# Design review: a minibinder against DinB

The target was damage-inducible protein DinB.

Target sequence: MSDPTLLFEAFHRNARVNAFLLDELTDADLARSDGQGGMTVAQLLSHMGASRGGWLQEMSPAFAASALALTGGESIWGWHTADRATLGAMLSAGDEAALQAVQAHLDSGEPFADPRGVDTFASHPAHFLLYMIVHDANHRGQIVALLRQSGASPERLDRLEQQWDLWRK

Starting binder sequence: MNVEVMIKMLKKDFKKNEEQKKAAAIAAKELKKLDEKGELKGKSNDQIFRIMKPRVEKALKEAGIDDRLIESIIRLIYFFLN

The two are predicted to dock like this:
Amino acid sequence: MSDPTLLFEAFHRNARVNAFLLDELTDADLARSDGQGGMTVAQLLSHMGASRGGWLQEMSPAFAASALALTGGESIWGWHTADRATLGAMLSAGDEAALQAVQAHLDSGEPFADPRGVDTFASHPAHFLLYMIVHDANHRGQIVALLRQSGASPERLDRLEQQWDLWRK
Amino acid sequence: MNVEVMIKMLKKDFKKNEEQKKAAAIAAKELKKLDEKGELKGKSNDQIFRIMKPRVEKALKEAGIDDRLIESIIRLIYFFLN
């Protein structure tokens, strides 16, 4: 990939899909789980939102500061909330941090730090954005499955399918 | 799945005070037991989480660890599996 512009645009579309999904969820939905020890919808969203700052605190710590501040001093890997506004804030702060960090490292040519030995992100900082997109998509699929298991109406599930227009248009 | 990396991150992230250090040590001990007994071998990440969560929760609860801290530890474990 010689031009990262399309990847950055895809990441912005991913953020709009997350915002759309959060907007469609009710407070009751946020508490739903499979009842067998799995994660709730709110816990999955917390996991998605915190993953940006969680990786960035290791790869490029200066860019993690805004996401870390939202944890109130708690571990970002352990961070969780059921509050809709707080979930949205972490997703947004994390997305902005990831975009800024990747842009800065592409501009400087400096690799991400790689304390875990992942290599791919250090060698290709822009790949981190793709990883976040794929990671989010996996968990969004889990969230929709939980809504279906909880009896979400066909009309509501059809509305959730509108997310594909956010990717295509 | 690398239990030793997970244990390292537990100890790194949960060291702010004595309760956190105690909780991380208890969680690490339970995770080592599961790994050494082969209970995680051949399982998907979802299956592993569903095995780890109740074992770690029980040990932490029996030790009187605060509920929010217990949940934070479980969320970190989930991160390493997802």

All structures and binding outcomes here were predicted by computation, and none was measured in an assay.

## 1. Met9Phe and Leu76Ala

Binder Met9 and Leu76 both rested against target Trp77, with Leu76 also making a backbone-to-backbone hydrogen bond to it. With both substituted, predicted binding held steady, and the starting design remained the reference. Phe9 lay against target Glu58 and Arg116 instead, while Ala76 kept both interactions, suggesting that leucine's bulk was dispensable.

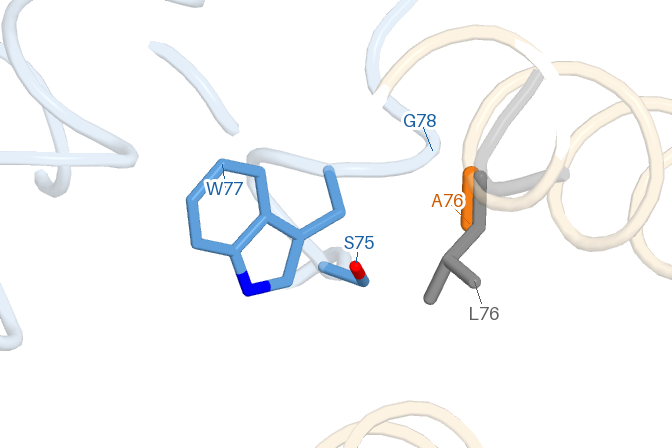
Leu76Ala, with the old side chain gray, the new one orange, and target Ser75, Trp77 and Gly78 blue. Throughout, dashed lines are the polar contacts of just the one model drawn; a bond that most other predictions lack is treated as absent in the text.

## 2. Ser72Thr and Asn82His

Binder Ser72 hydrogen-bonded to the target's Gly78 backbone, while Asn82 touched target His139 and bonded through its backbone to His135. This variant was predicted to perform worse than the reference. The Gly78 bond and His139 contact both disappeared, and either loss could have been responsible.

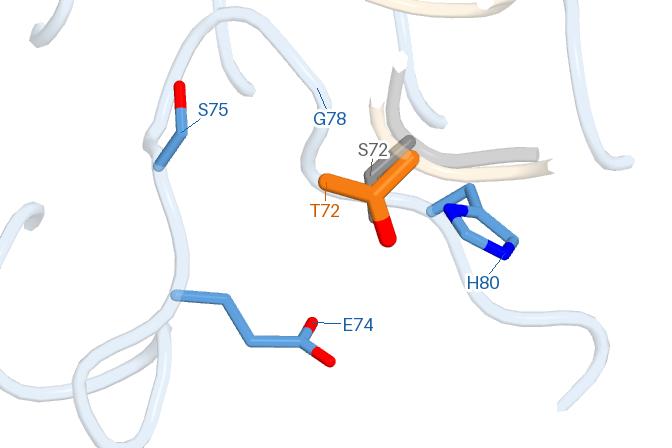
Ser72Thr beside target Gly78 and His80.

## 3. Phe79Leu and Asn82His

Binder Phe79 sat among target His47, Ala50, Ser51 and Trp77, and the terminal Asn82 met His135 and His139. Together, the substitutions sharply reduced predicted binding. The binder could not be placed reliably, leaving no contacts to interpret.

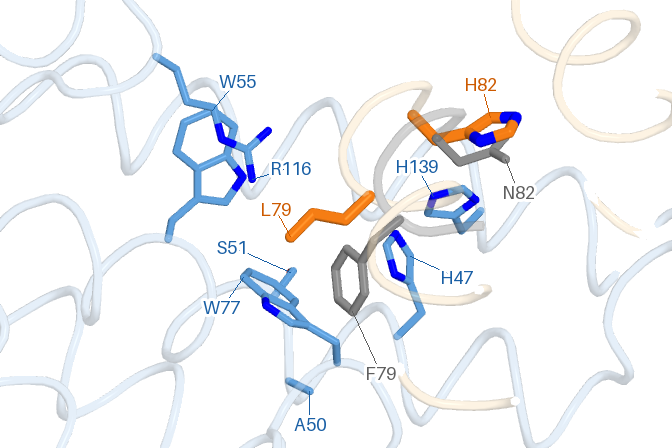
Phe79Leu and Asn82His with target His47, Trp77 and His139.

## 4. Asp13Gln

Asp13, in the binder's first helix, touched and hydrogen-bonded to target Ser75. The computed outlook for glutamine was negative. Gln13 kept the bond but leaned on target Trp77 instead, a shift that did not clearly explain the decline.

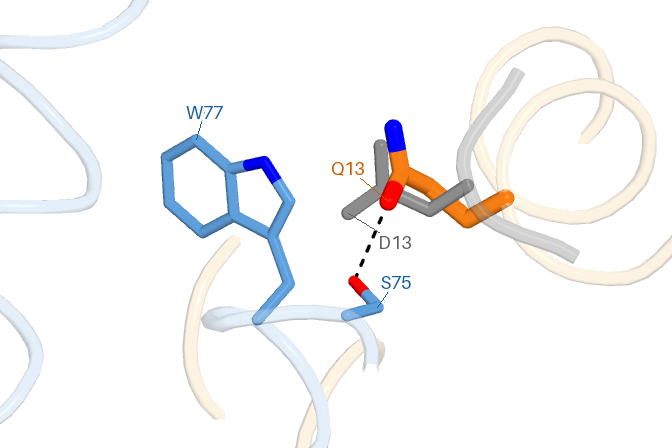
Asp13Gln near target Ser75 and Trp77.

## 5. Asp13Gln and Leu76Ala

This variant changed binder Asp13, at target Ser75, together with binder Leu76, at Trp77. Predicted binding rose, and it became the reference. Gln13 hydrogen-bonded to target Gln57 and Ser75, Ala76 kept its backbone bond, and binder Gln13 and Phe80 both reached Trp77. Since Asp13Gln alone had hurt, the smaller alanine may have made room for glutamine to settle.

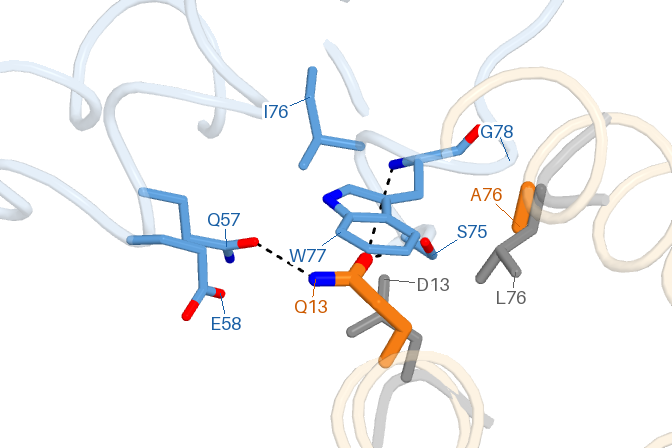
Asp13Gln and Leu76Ala with target Gln57, Ser75 and Trp77.

## 6. Met9Phe and Arg75Met

Binder Met9 touched target Trp77, while Arg75, in the fourth helix, lay across target Met39, Gln43, Gly78 and His80. The variant was modelled as better than the reference and replaced it. Phe9 stayed on Trp77, and Met75 added target His47 to arginine's contacts. An uncharged, flexible chain plausibly suited a site where arginine had no salt bridge, though neither substitution was tested alone.

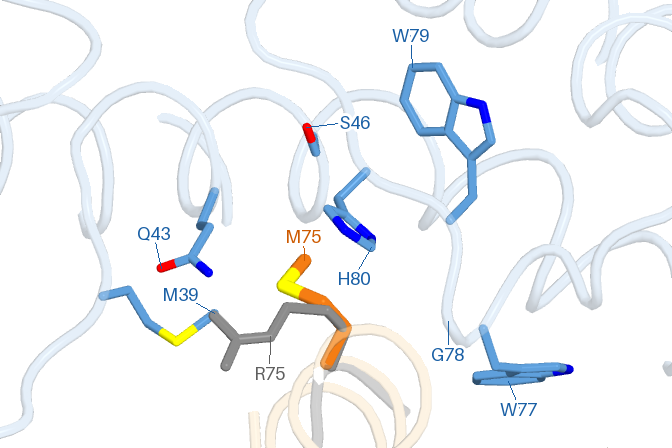
Arg75Met among target Met39, Gln43, Gly78 and His80.

## 7. Phe49Leu

Phe49, in the binder's third helix, pressed against target Met39. Leucine reduced predicted binding. It still reached Met39, but an aromatic ring probably offered the methionine a broader, more favorable surface.

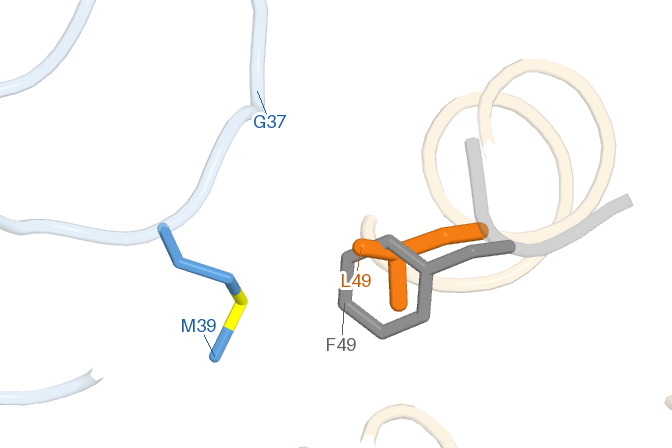
Phe49Leu beside target Gly37 and Met39.

## 8. Glu71Leu and Tyr78Met

Binder Glu71 hydrogen-bonded to target His80, and binder Tyr78 spanned target Met39, Leu44, His47 and His139. The predicted effect of this pair was unfavorable. Leu71 touched His80 without bonding, and Met78 no longer reached Leu44 or His139. Either the lost polar group or the lost ring could account for this.

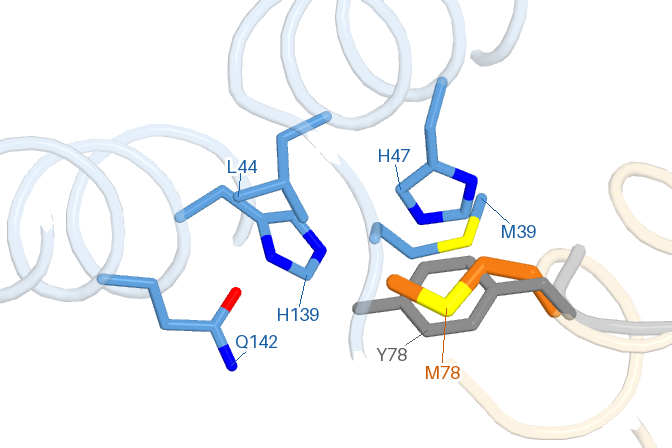
Tyr78Met with target Met39, Leu44, His47 and His139.

## 9. Phe9Ile and Tyr78Trp

Binder Phe9 contacted target Trp77, while Tyr78 occupied the patch between target Met39 and His139. Modelled binding stayed about level, so the reference was kept. Ile9 retained Trp77, and Trp78 retained Met39, Leu44 and His47 but not His139. Renewed contacts from binder Gln13 and Phe14 to target Ser75 may have compensated.

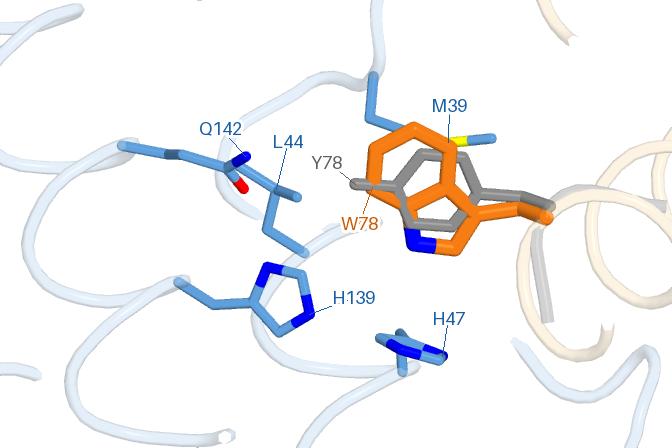
Tyr78Trp with target Met39, Leu44, His47 and His139.

## 10. Lys16Gln and Phe49Leu

Lys16, in a binder loop, hydrogen-bonded to the target's Gly73 backbone, and Phe49 met target Met39. The variant fell short of the reference in the prediction. Both contacts survived, but Phe49Leu had already hurt alone and was the likelier cause.

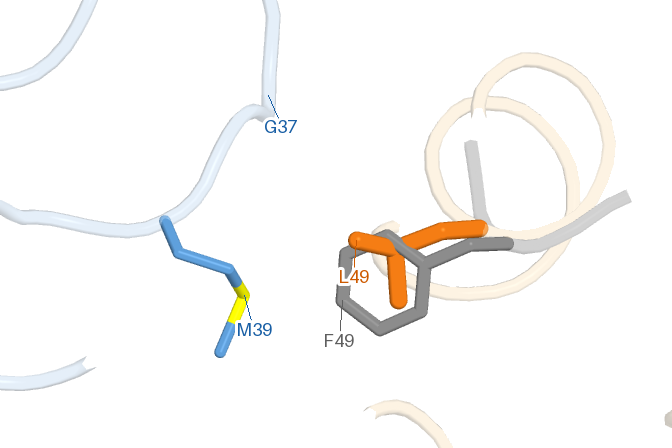
Phe49Leu near target Gly37 and Met39.

## 11. Lys16Asn

Here only binder Lys16, the partner of target Gly73, was changed. Asparagine did not appreciably alter predicted binding and was not carried forward. The shorter side chain only grazed Gly73, suggesting that the hydrogen bond contributed little.

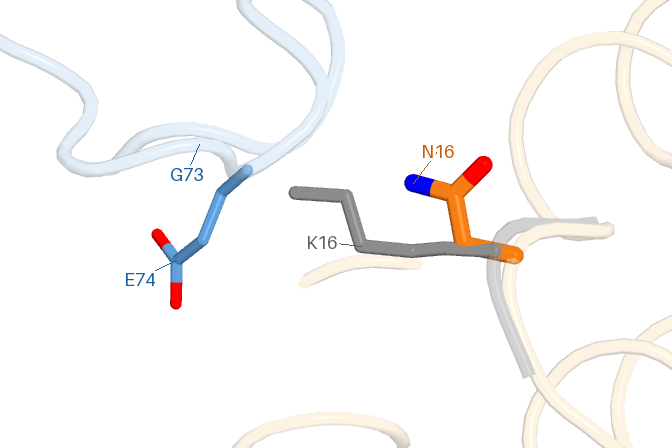
Lys16Asn beside target Gly73 and Glu74.

## 12. Met75Arg and Asn82Tyr

Binder Met75 lay among target Met39, Gln43, His47, Gly78 and His80, and Asn82's backbone bonded to target His135. The computed outlook was strongly negative. Arg75 gained a hydrogen bond to Gln43 but lost His47, while Tyr82 lost the His135 bond and made only glancing contacts. A bulky terminus may have fitted poorly, though restoring arginine could also have contributed.

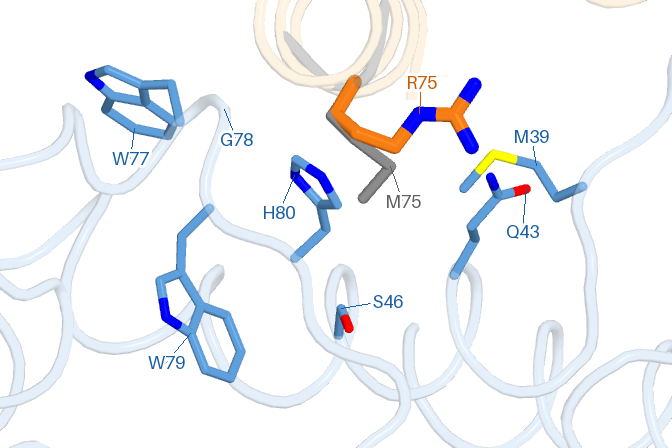
Met75Arg among target Met39, Gln43, Gly78 and His80.

## 13. Phe49Ile and Glu71Tyr

Binder Phe49 covered target Met39, and binder Glu71 bonded to target His80. With both replaced, predicted binding dropped steeply. Ile49 and binder Met75 lost Met39, and Tyr71 lay against His80 without a hydrogen bond. Disturbing both sites probably explained the size of the drop.

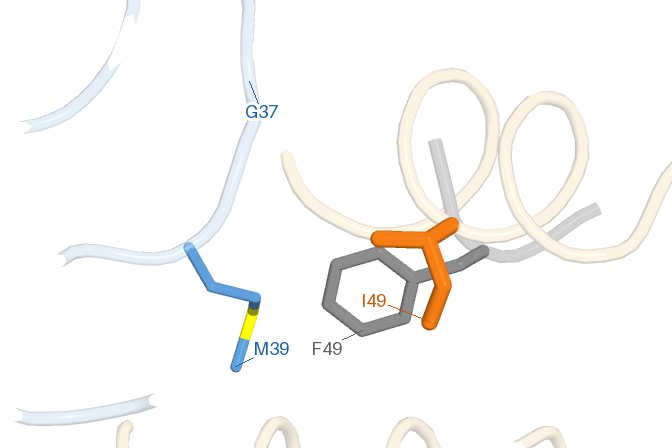
Phe49Ile beside target Gly37 and Met39.

## 14. Phe49His and Arg50Gln

Next to Phe49's contact with target Met39, binder Arg50 formed a salt bridge with target Asp34 and hydrogen-bonded to the Gln36 backbone. This variant was expected to bind less well than the reference. Both new residues merely brushed that target loop, consistent with histidine being less hydrophobic and glutamine lacking arginine's charge and reach.

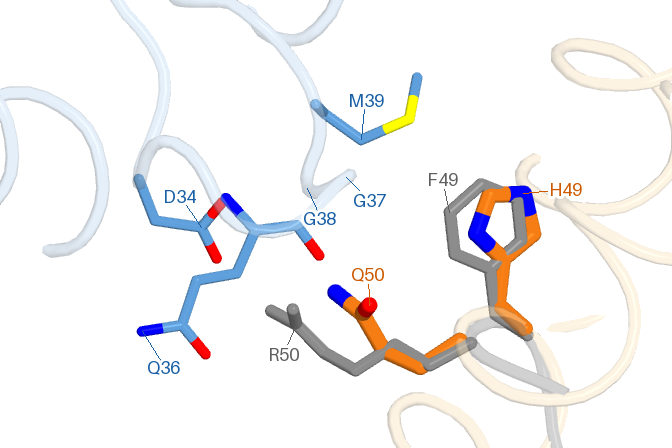
Phe49His and Arg50Gln with target Asp34, Gln36 and Met39.

## 15. Phe79His

Binder Phe79 nestled against target His47, Ala50, Ser51 and Trp77. Histidine boosted predicted binding, giving a new reference. His79 gave up Ala50 and Ser51 but stayed against His47 and Trp77 and hydrogen-bonded to His47. That bond from a flat, polar ring apparently outweighed the lost packing.

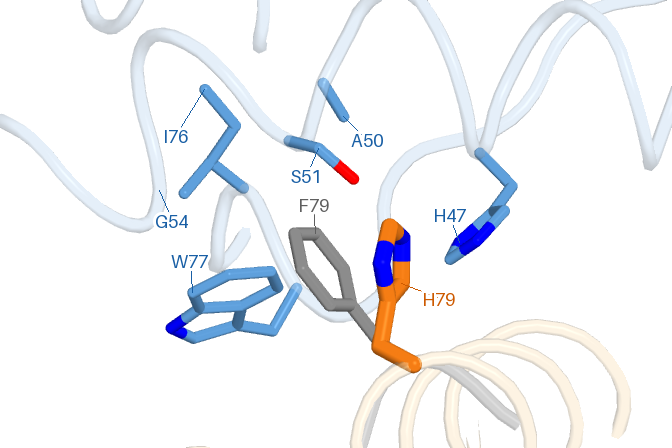
Phe79His among target His47, Ala50, Ser51 and Trp77.

## 16. His79Ile

Isoleucine replaced binder His79, which touched target Trp77 and bonded to His47. The predicted effect was highly unfavorable. Ile79 touched both residues but could not form the bond, and binder Glu71, Met75 and Tyr78 also lost contacts. The branched side chain may have shifted how the helix sat.

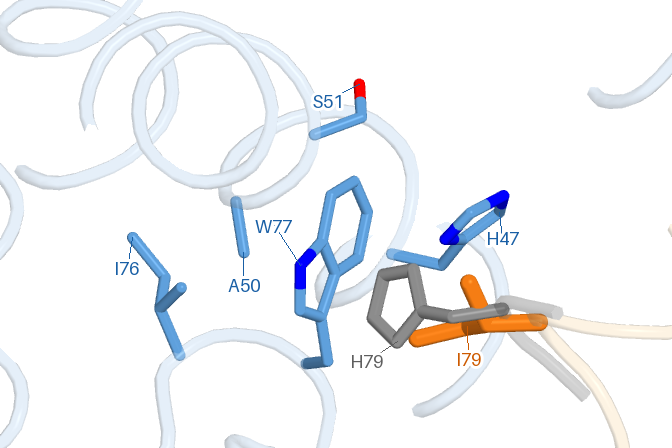
His79Ile beside target His47 and Trp77.

## 17. Lys53Leu and Tyr78Trp

Binder Lys53 only skimmed target Gly37 and Gly38, whereas Tyr78 contacted target Met39, Leu44, His47 and His139. Modelled binding fell sharply with this pair. Leu53 settled against Gly37 and Trp78 kept tyrosine's partners, but binder Asn82 lost its bond to target His135. Tryptophan had been tolerated in variant 9, so Lys53Leu or a mismatch with binder His79 could have been responsible; the contacts did not settle which.

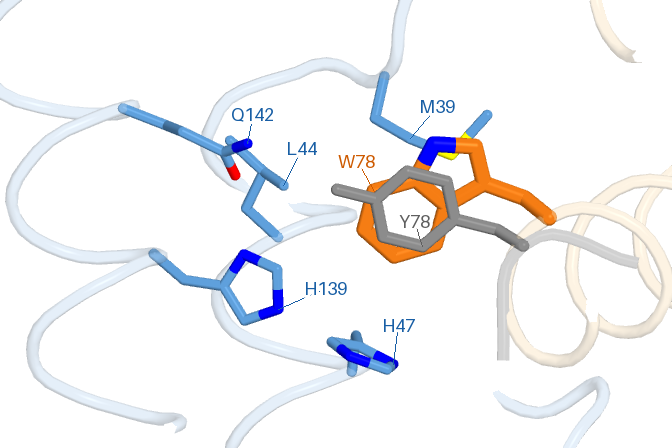
Tyr78Trp among target Met39, Leu44, His47 and His139.

## 18. Glu71Tyr and Met75Tyr

Binder Glu71 bonded to target His80, and Met75 filled the adjoining site reaching to target His47 and Gly78. The variant was predicted to perform far worse than the reference. Tyr71 lost the bond, Tyr75 lost His47 and Gly78, and binder Arg68 lost its bond to the His80 backbone. Rigid rings a helical turn apart may have crowded this surface.

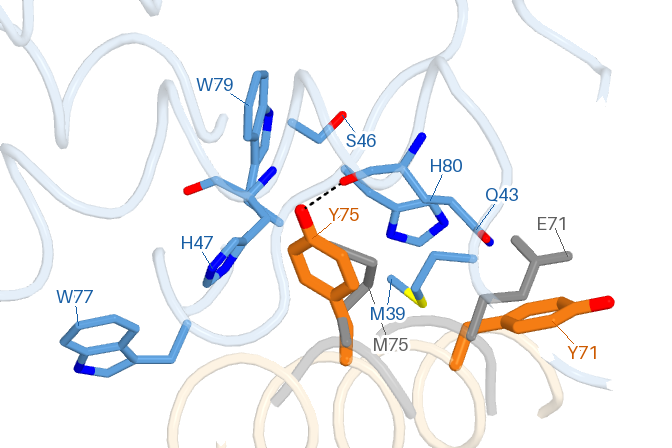
Glu71Tyr and Met75Tyr with target Met39, Gln43, His47 and His80.

## The best design and what the target wants

Variant 15 was the best overall, carrying Met9Phe, Asp13Gln, Arg75Met, Leu76Ala and Phe79His. Its predicted binding was far better than the starting design's, and its interface was modelled with confidence.

Final binder sequence: MNVEVMIKFLKKQFKKNEEQKKAAAIAAKELKKLDEKGELKGKSNDQIFRIMKPRVEKALKEAGIDDRLIESIIMAIYHFLN

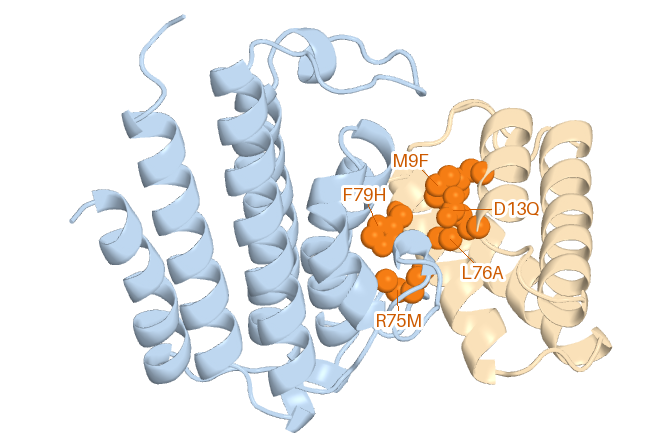
The final complex, with the target pale blue, the binder pale orange and the substituted side chains as orange spheres.

The binder's fourth helix carried most of the interface. There the predictions favored histidine at 79 to bond with target His47 and, on evidence from paired substitutions, flexible methionine at 75, tyrosine at 78, and alanine at 76 alongside glutamine at 13. Position 9 appeared to accept different hydrophobic residues against target Trp77, and position 16 tolerated losing its hydrogen bond.

Around this core, the predictions favored phenylalanine at 49 against target Met39. They also favored designs that kept the polar binder-to-target pairs: Arg50 with Asp34, Glu71 with His80, Ser72 with Gly78, and Asn82 with His135. Binder Arg68 formed a salt bridge with target Glu74 but was never varied.

The clearest predicted liabilities were leucine at 49, isoleucine at 79, and glutamine at 13 without alanine at 76. Rings at 71, 75 or 82 and leucine at 53 also appeared only in poorer variants, but always with another substitution, so their individual costs remained uncertain.